Designing a nanobody against a BNR/Asp-box repeat protein

The target is a BNR/Asp-box repeat protein from Bacteroidales, or possibly one domain of it.

Target sequence: MPQLVTCGSEFLRINAQKNSIEYSSNGGRTWHNRFCMSSVGTFRDLLVMGADLFAATSKGLYWSRNGGATWVTRYNNSAVGEFQTLATDGAVLLAGTSKGLFASRNQGMTWERRR

Starting nanobody: QVQLVESGGGLVQAGDSLRLSCAASGRTSSIYYMAWFRQAPGKEREFVAAIIWRGDSTYYADSVRGRFTISKDNAKNTVNLRMNSLKSEDTAIYYCAATTFYSLSLRPLELFMDYWGQGTQVTVSS

Predicted starting complex, target first:
Amino acid sequence: MPQLVTCGSEFLRINAQKNSIEYSSNGGRTWHNRFCMSSVGTFRDLLVMGADLFAATSKGLYWSRNGGATWVTRYNNSAVGEFQTLATDGAVLLAGTSKGLFASRNQGMTWERRR
Amino acid sequence: QVQLVESGGGLVQAGDSLRLSCAASGRTSSIYYMAWFRQAPGKEREFVAAIIWRGDSTYYADSVRGRFTISKDNAKNTVNLRMNSLKSEDTAIYYCAATTFYSLSLRPLELFMDYWGQGTQVTVSS
């Protein structure tokens, strides 16, 4: 099964060839474009954490409150390195970066090294 | 606190099968993924297989897909790796690992693993 996140009643995925966010309302049977602008950089990972949707991109950590239709910079300080992968346990947001593993307890606004 | 103990390693011939087990103890209710990693001499540790603890979803590295099967026994808090059609390149120390964090990017799962077993040696002779 391809990499998917569940966001509300939809599945979301990254289309790496188009560098776009796609959504499906029918369990992954058909997919439609939701976001395909280069303004956020190259998408690397998606993560749903409660009502929040996060993206790791080549330009930092981005946040969406509307299923990926619009994106706002949440963190782009180079101190933690380039964001590559995301994980969560429902309370803590983890990021695998070029400089290691970092954790945020406030939904990506500040980060501390975890290892 | 979660503790993991692997068992079942050994010396086998190419083409043989072997079954590894990983017993979990402690605060196991919060585990999301359990996984097997392996490390051959002189190489970096690599992902082998993973299973979602509260579901049936499994994931495999391309190099073992079709030959290895990961499974779980919730009653015994164990995860098993059945390894069929073993090759010399499967020789490695095999590690059981667990995390309470979920991510869709399975290949970097090692980075998110908080709990590790001591490892069990698998040696496949030709």
């Amino acid at each position: 099964m391809p990499q998917l996140v569940t966001c509300g009643s939809e599945f979301l995925r990254i289309n790496a060839q188009k560098n776009s966010i796609e959504y499906s309302s029918n369990g992954g049977r058909t997919w439609h474009n939701r976001f395909c602008m280069s303004s956020v950089g190259t998408f690397r990972d998606l993560l749903v954490m409660g009502a929040d949707l996060f993206a790791a991109t080549s330009k930092g950590l981005y946040w969406s409150r509307n299923g990926g239709a619009t994106w706002v910079t949440r963190y782009n300080n180079s101190a933690v390195g380039e964001f590559q992968t995301l994980a969560t346990d429902g309370a803590v947001l983890l990021a695998g970066t070029s400089k290691g593993l970092f954790a945020s307890r406030n939904q990506g606004m500040t980060w501390e090294r975890r290892r | 606190q979660v503790q993991l103990v692997e068992s079942g390693g050994g010396l086998v011939q190419a083409g043989d099968s072997l079954r590894l087990s990983c017993a979990a103890s402690g605060r196991t209710s919060s585990i999301y993924y359990m996984a097997w990693f392996r490390q051959a001499p002189g190489k970096e540790r690599e992902f082998v297989a993973a299973i979602i603890w509260r579901g049936d979803s499994t994931y495999y590295a391309d190099s073992v897909r079709g030959r290895f099967t990961i499974s779980k026994d919730n009653a015994k808090n164990t995860v098993n790796l059945r390894m069929n059609s073993l090759k010399s390149e499967d020789t490695a120390i095999y590690y059981c690992a667990a995390t309470t964090f979920y991510s869709l990017s399975l290949r970097p799962l090692e980075l998110f693993m908080d709990y590790w077993g001591q490892g069990t040696q698998v040696t496949v002779s030709s």

Residues are numbered sequentially along each chain, not by an antibody scheme. All structures and binding outcomes here are computed predictions, and none has been measured.

The starting nanobody meets the target through its CDR3 loop. Binder F101 lies against target A87, T88, D89, V92, L94 and R114, while binder F112 covers an overlapping patch of T85, L86, A87, L94 and L101. Binder Y102 rests on target L47 and pairs its backbone with T88, and binder D114 forms salt bridges with target R114 and R115. Each round mutates the parent, the best design so far, and is compared with it.

1. What happens with L111K/F112Y, both in CDR3? Result: the variant is a poorer predicted binder. Lysine keeps the backbone hydrogen bond to target R115 but loses the leucine's packing against target G96 and L101. Tyrosine retains most of the phenylalanine's contacts and adds hydrogen bonds to target T85 and G96, while binder P108 leaves T85. The new bonds may not repay the lost nonpolar contact, though the two mutations cannot be separated.

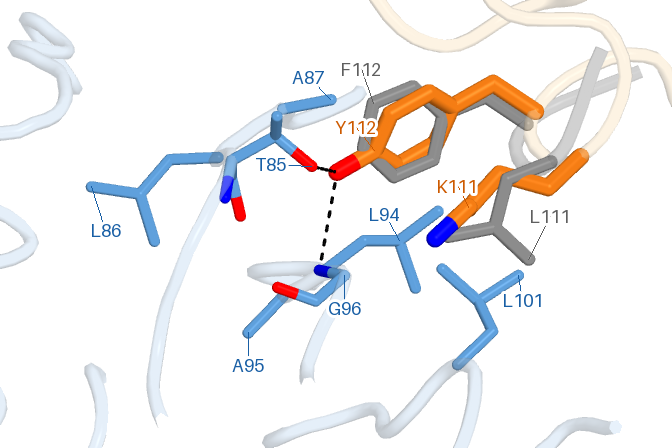
L111K/F112Y near target T85, G96 and L101, with old side chains gray, new ones orange and target residues blue. Here and below, any dashes link polar atoms that lie close in one sampled model; the text counts only contacts that most of the models share.

2. Can other rings serve, as in F101W/F112H? Result: the predicted loss is large. No reliable pose emerges, so there are no new contacts to read. Both phenylalanines lay on target A87 and L94, where tryptophan may be too bulky or histidine too polar.

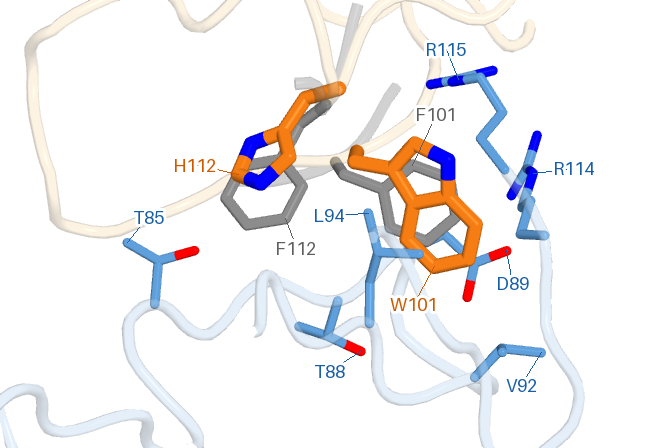
F101W/F112H with target T85, T88, D89, V92 and L94.

3. What about aliphatic side chains there, F101A/F112I? Result: this design underperforms badly in silico. Again the complex cannot be modelled with confidence. Alanine removes the ring and isoleucine replaces a flat face with a branched one, so being nonpolar may not be enough.

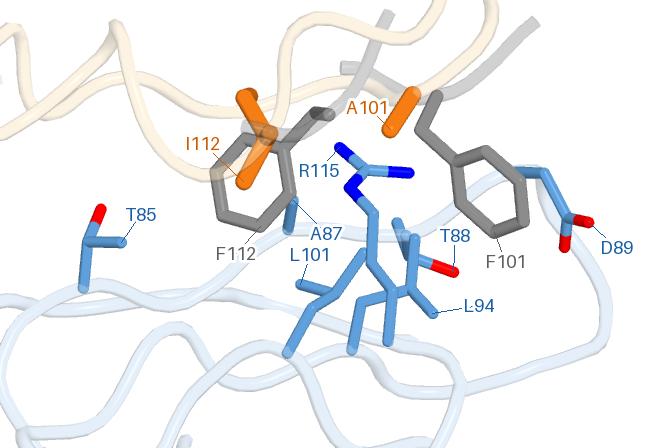
F101A/F112I with target A87, T88, L94 and L101.

4. How does the CDR3 combination F101L/S105A/L106S/L111M fare? Result: it is a much poorer predicted binder. Its placement on the target is uncertain. In the parent, binder S105 only grazes the target and L106 has no lasting contact, so suspicion falls on the well-packed F101 and L111, without singling out either.

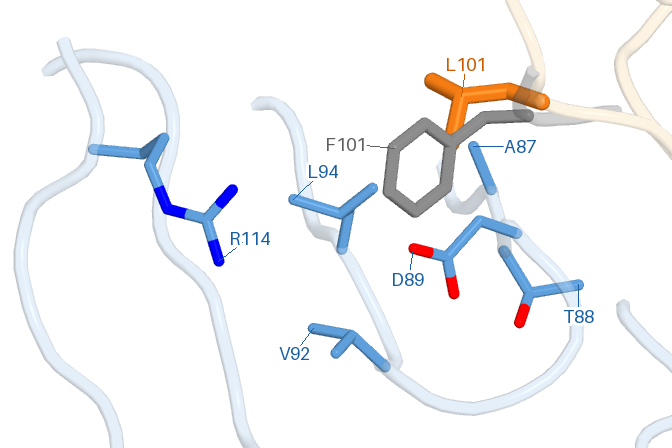
F101L with target A87, T88, D89, V92, L94 and R114.

5. What if a CDR3 side chain is removed, with L104G? Result: a predicted gain, and this becomes the parent. Leucine packed against target L4 and V5, which glycine merely brushes. Elsewhere, binder Y102 gains contact with target D89, L109 replaces P108 on target T85, and S103 loses its hydrogen bond to target L86. Glycine's small size and flexibility may let the loop settle more comfortably.

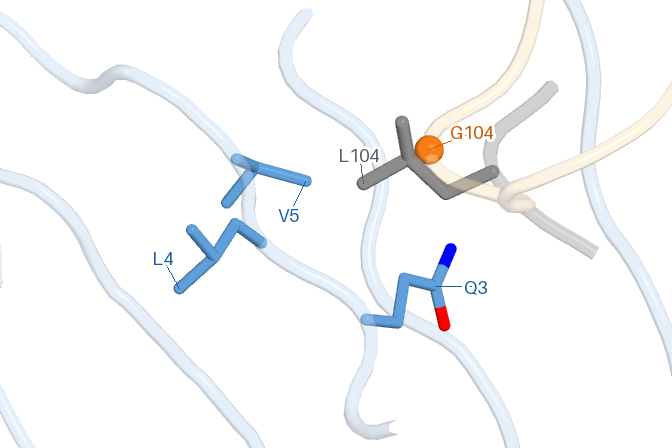
L104G with target Q3, L4 and V5.

6. What does S103V/P108R do to the same loop? Result: the pair outperforms the parent in silico and is carried forward. Valine keeps serine's contact with target A87 and adds a backbone hydrogen bond to Q3. Arginine bonds to target Q84 and lies on T85, where proline no longer had a steady contact. Binder G104 now pairs with the backbone of target L86, and Y102 shifts its packing from target T88 and D89 to L47. Valine favors extended backbones, which could help this pairing, but neither mutation is tested alone.

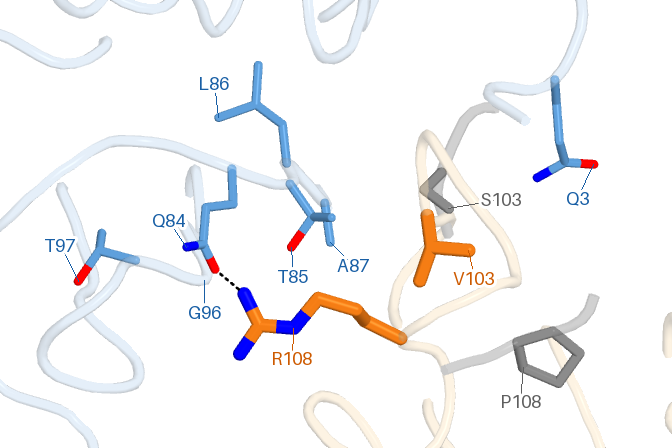
S103V/P108R with target Q3, Q84, T85, L86 and A87.

7. Does reversing a charge with R108E matter? Result: predicted binding is about the same, and the parent stays. Glutamate loses the bond to target Q84 but still packs on T85, while binder S105 picks up a bond to the backbone of target M1. Neither the positive charge nor the Q84 bond appears essential.

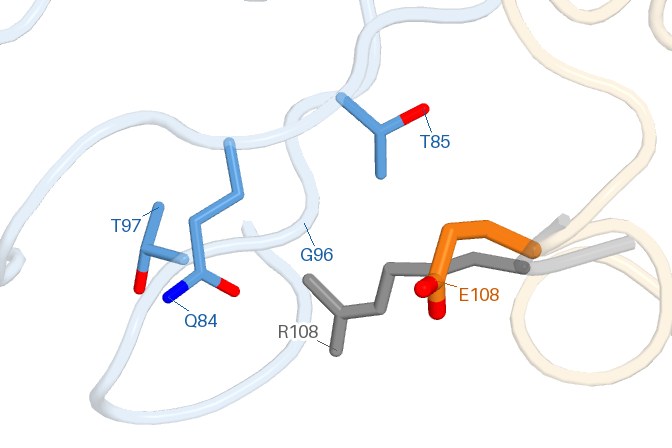
R108E with target Q84 and T85.

8. What follows from V103H/G104L/L106A/D114A, all in CDR3? Result: a large predicted loss. Histidine trades valine's contacts with target Q3 and A87 for D45, L46 and L47. Leucine loses glycine's backbone pairing with target Q3 and L86, and A106 gives up only a glancing touch. A114 cannot form the salt bridges, and binder F101 leaves target R114. With several attachments gone together, no single mutation can be blamed.

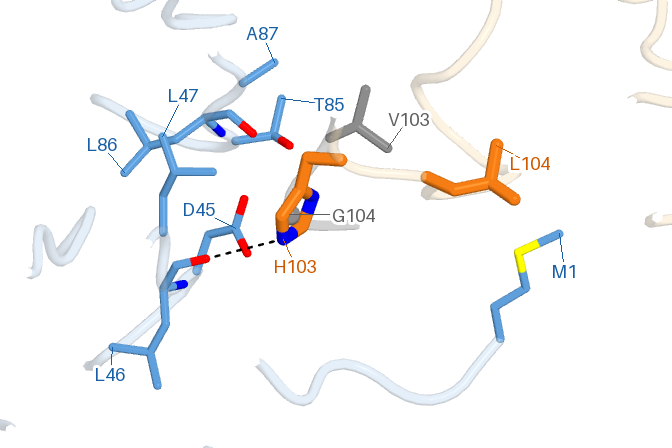
V103H/G104L with target D45, L46, L47, L86 and A87.

9. Can an amide stand in for an acid, in D114N? Result: the variant underperforms in silico. Asparagine is close to aspartate in size but uncharged, and it makes no steady contact in place of the salt bridges to target R114 and R115. Binder F101 again loses target R114. The charge seems to matter, perhaps also by holding that arginine against the ring.

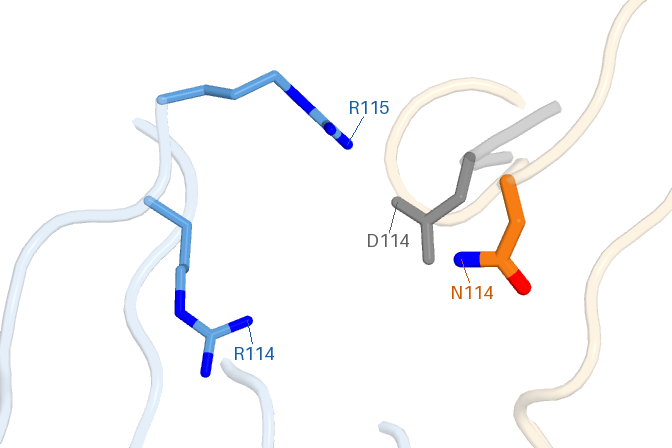
D114N with target R114 and R115.

10. How does G104D compare? Result: it is a poorer predicted binder. Glycine's backbone bonds to target Q3 and L86 disappear, as does the bond from binder V103 to Q3. The new carboxylate also sits near target D45, so repulsion probably adds to the cost of disturbing the backbone.

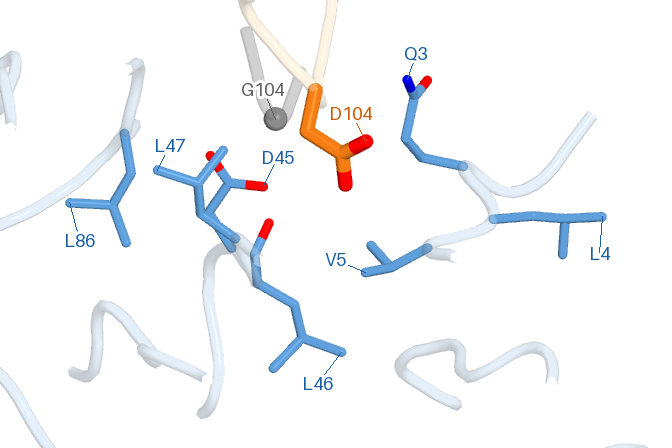
G104D with target Q3, D45 and L86.

11. What about an acid further along CDR3, R107D? Result: there is no clear predicted change, so the parent is kept. Arginine had no stable contact, whereas aspartate hydrogen bonds to the backbone of target M1. A bond to a chain end, which is often mobile and exposed to water, may be worth little.

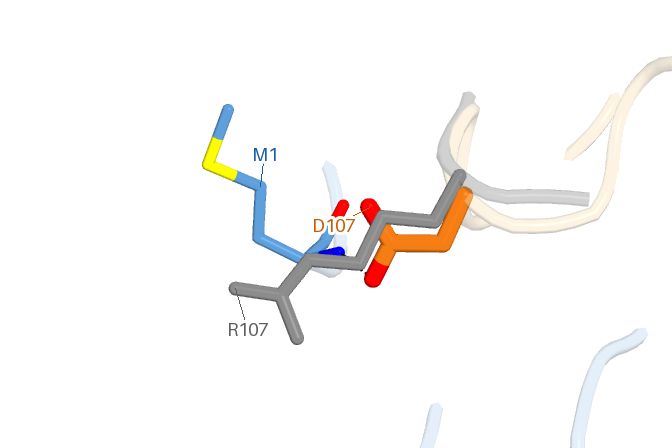
R107D with target M1.

12. And if the mutation is R107D/F112L? Result: a predicted loss. Aspartate makes the same bond to target M1. Leucine still reaches target A87 and L101 but loses the ring's contacts with T85 and L94. Since R107D alone was neutral, F112L is the likely cause, suggesting that this patch needs broad nonpolar coverage.

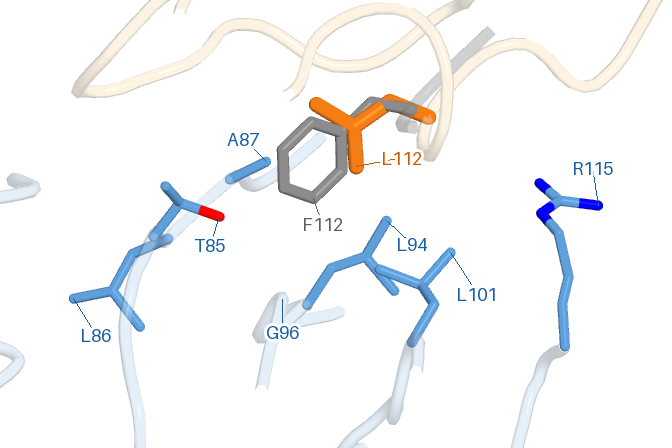
F112L with target T85, A87, L94 and L101.

13. What comes of Y59Q/G104Y/S105F/R108V, spanning CDR2 and CDR3? Result: the design falls far below the parent in silico. Q59 gives up a faint contact with target Q3. Y104 packs on target Q3, L4 and V5 and bonds to Q3's backbone, while F105 packs on Q3 and D45, which serine only skimmed. V108 keeps target T85 but not Q84. The backbone pairing at binder 104 and the bond from V103 to Q3 are lost, and the added packing apparently cannot compensate.

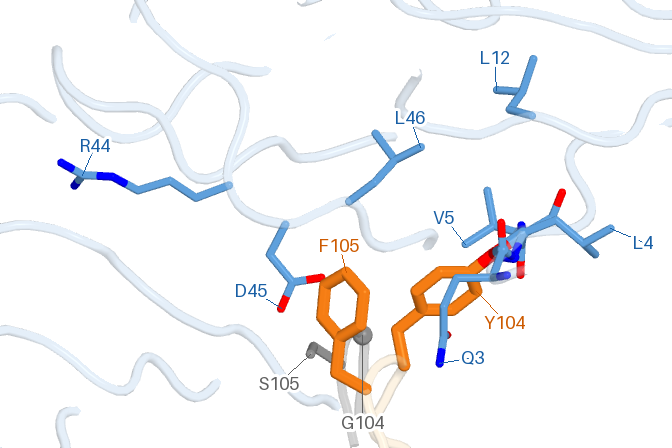
G104Y/S105F with target Q3, L4, V5 and D45.

14. How does CDR3 respond to Y102R/G104R/L106M/L111Q? Result: this is a far poorer predicted binder. R102 keeps the backbone pairing with target T88 but loses tyrosine's packing on L47. R104 forms a salt bridge with target D45 and contacts V5 and L46, yet glycine's pairing is gone and binder V103 loses target Q3 and A87. M106 makes no steady contact, and Q111, like lysine earlier, keeps its backbone bond but loses its packing. A new salt bridge does not guarantee a better interface.

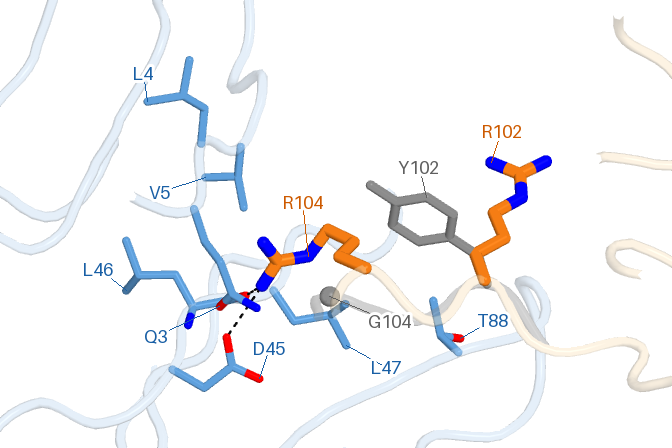
G104R/Y102R with target V5, D45, L46, L47 and T88, the old binder laid onto the new pose.

15. Does S29F, in CDR1, make a difference? Result: predicted binding is essentially unchanged, and the parent stands. Neither serine nor phenylalanine has a steady contact with the target, so the larger ring seems to have nothing there to cover.

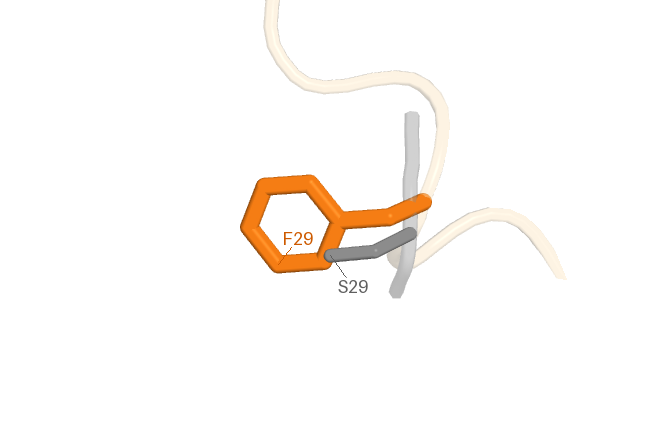
S29F, with no target residue close enough to be drawn.

16. What does I31L/M34V/L106M/R107D, across CDR1 and CDR3, bring? Result: it is a better predicted binder and becomes the parent. Methionine packs against target Q3, which leucine only grazed, and aspartate again bonds to target M1. Binder positions 31 and 34 make no steady contact before or after. R107D alone was neutral, so the gain may come from the methionine, an indirect CDR1 effect or the combination; the contacts do not settle which.

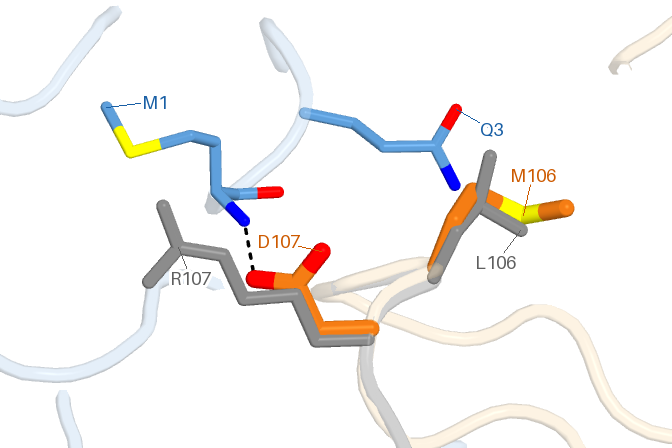
L106M/R107D with target M1 and Q3.

The round 16 design is the best overall, carrying I31L/M34V/S103V/L104G/L106M/R107D/P108R. It is a far better predicted binder than the start, with a confidently modelled interface in which binder Y33 and Y59 also hydrogen bond to target Q3.

Final nanobody: QVQLVESGGGLVQAGDSLRLSCAASGRTSSLYYVAWFRQAPGKEREFVAAIIWRGDSTYYADSVRGRFTISKDNAKNTVNLRMNSLKSEDTAIYYCAATTFYVGSMDRLELFMDYWGQGTQVTVSS

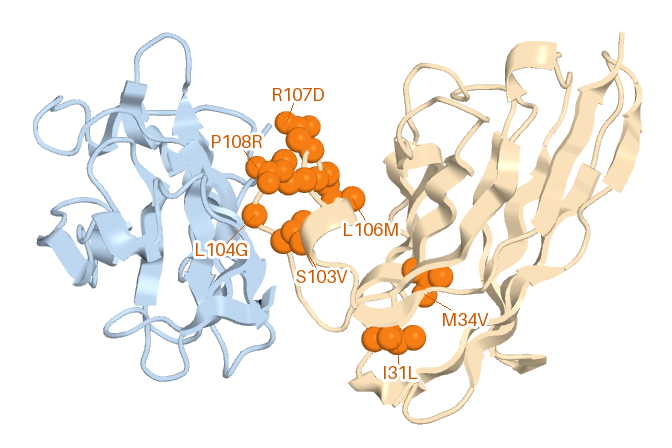
The final complex, with the target pale blue, the binder pale orange and side chains that differ from the start as orange spheres.

What does this target want from a binder? The predictions favor phenylalanines at binder 101 and 112 over the largely nonpolar surface around target A87 and L94, with L111 against target L101 and Y102 against target L47. Every design that altered one of these lost ground, although always alongside other mutations. They also favor a negative charge at binder 114, facing target R114 and R115, and glycine at 104 beside V103, pairing with the backbone of target Q3 and L86. Binder 107 and 108 tolerate either charge, and methionine at 106 may add useful packing on target Q3.

The predictions argue against bulk at binder 104, an acid there beside target D45, and polar replacements for the nonpolar anchors. Extra hydrogen bonds or salt bridges are not expected to help when they come at the cost of that packing or backbone pairing.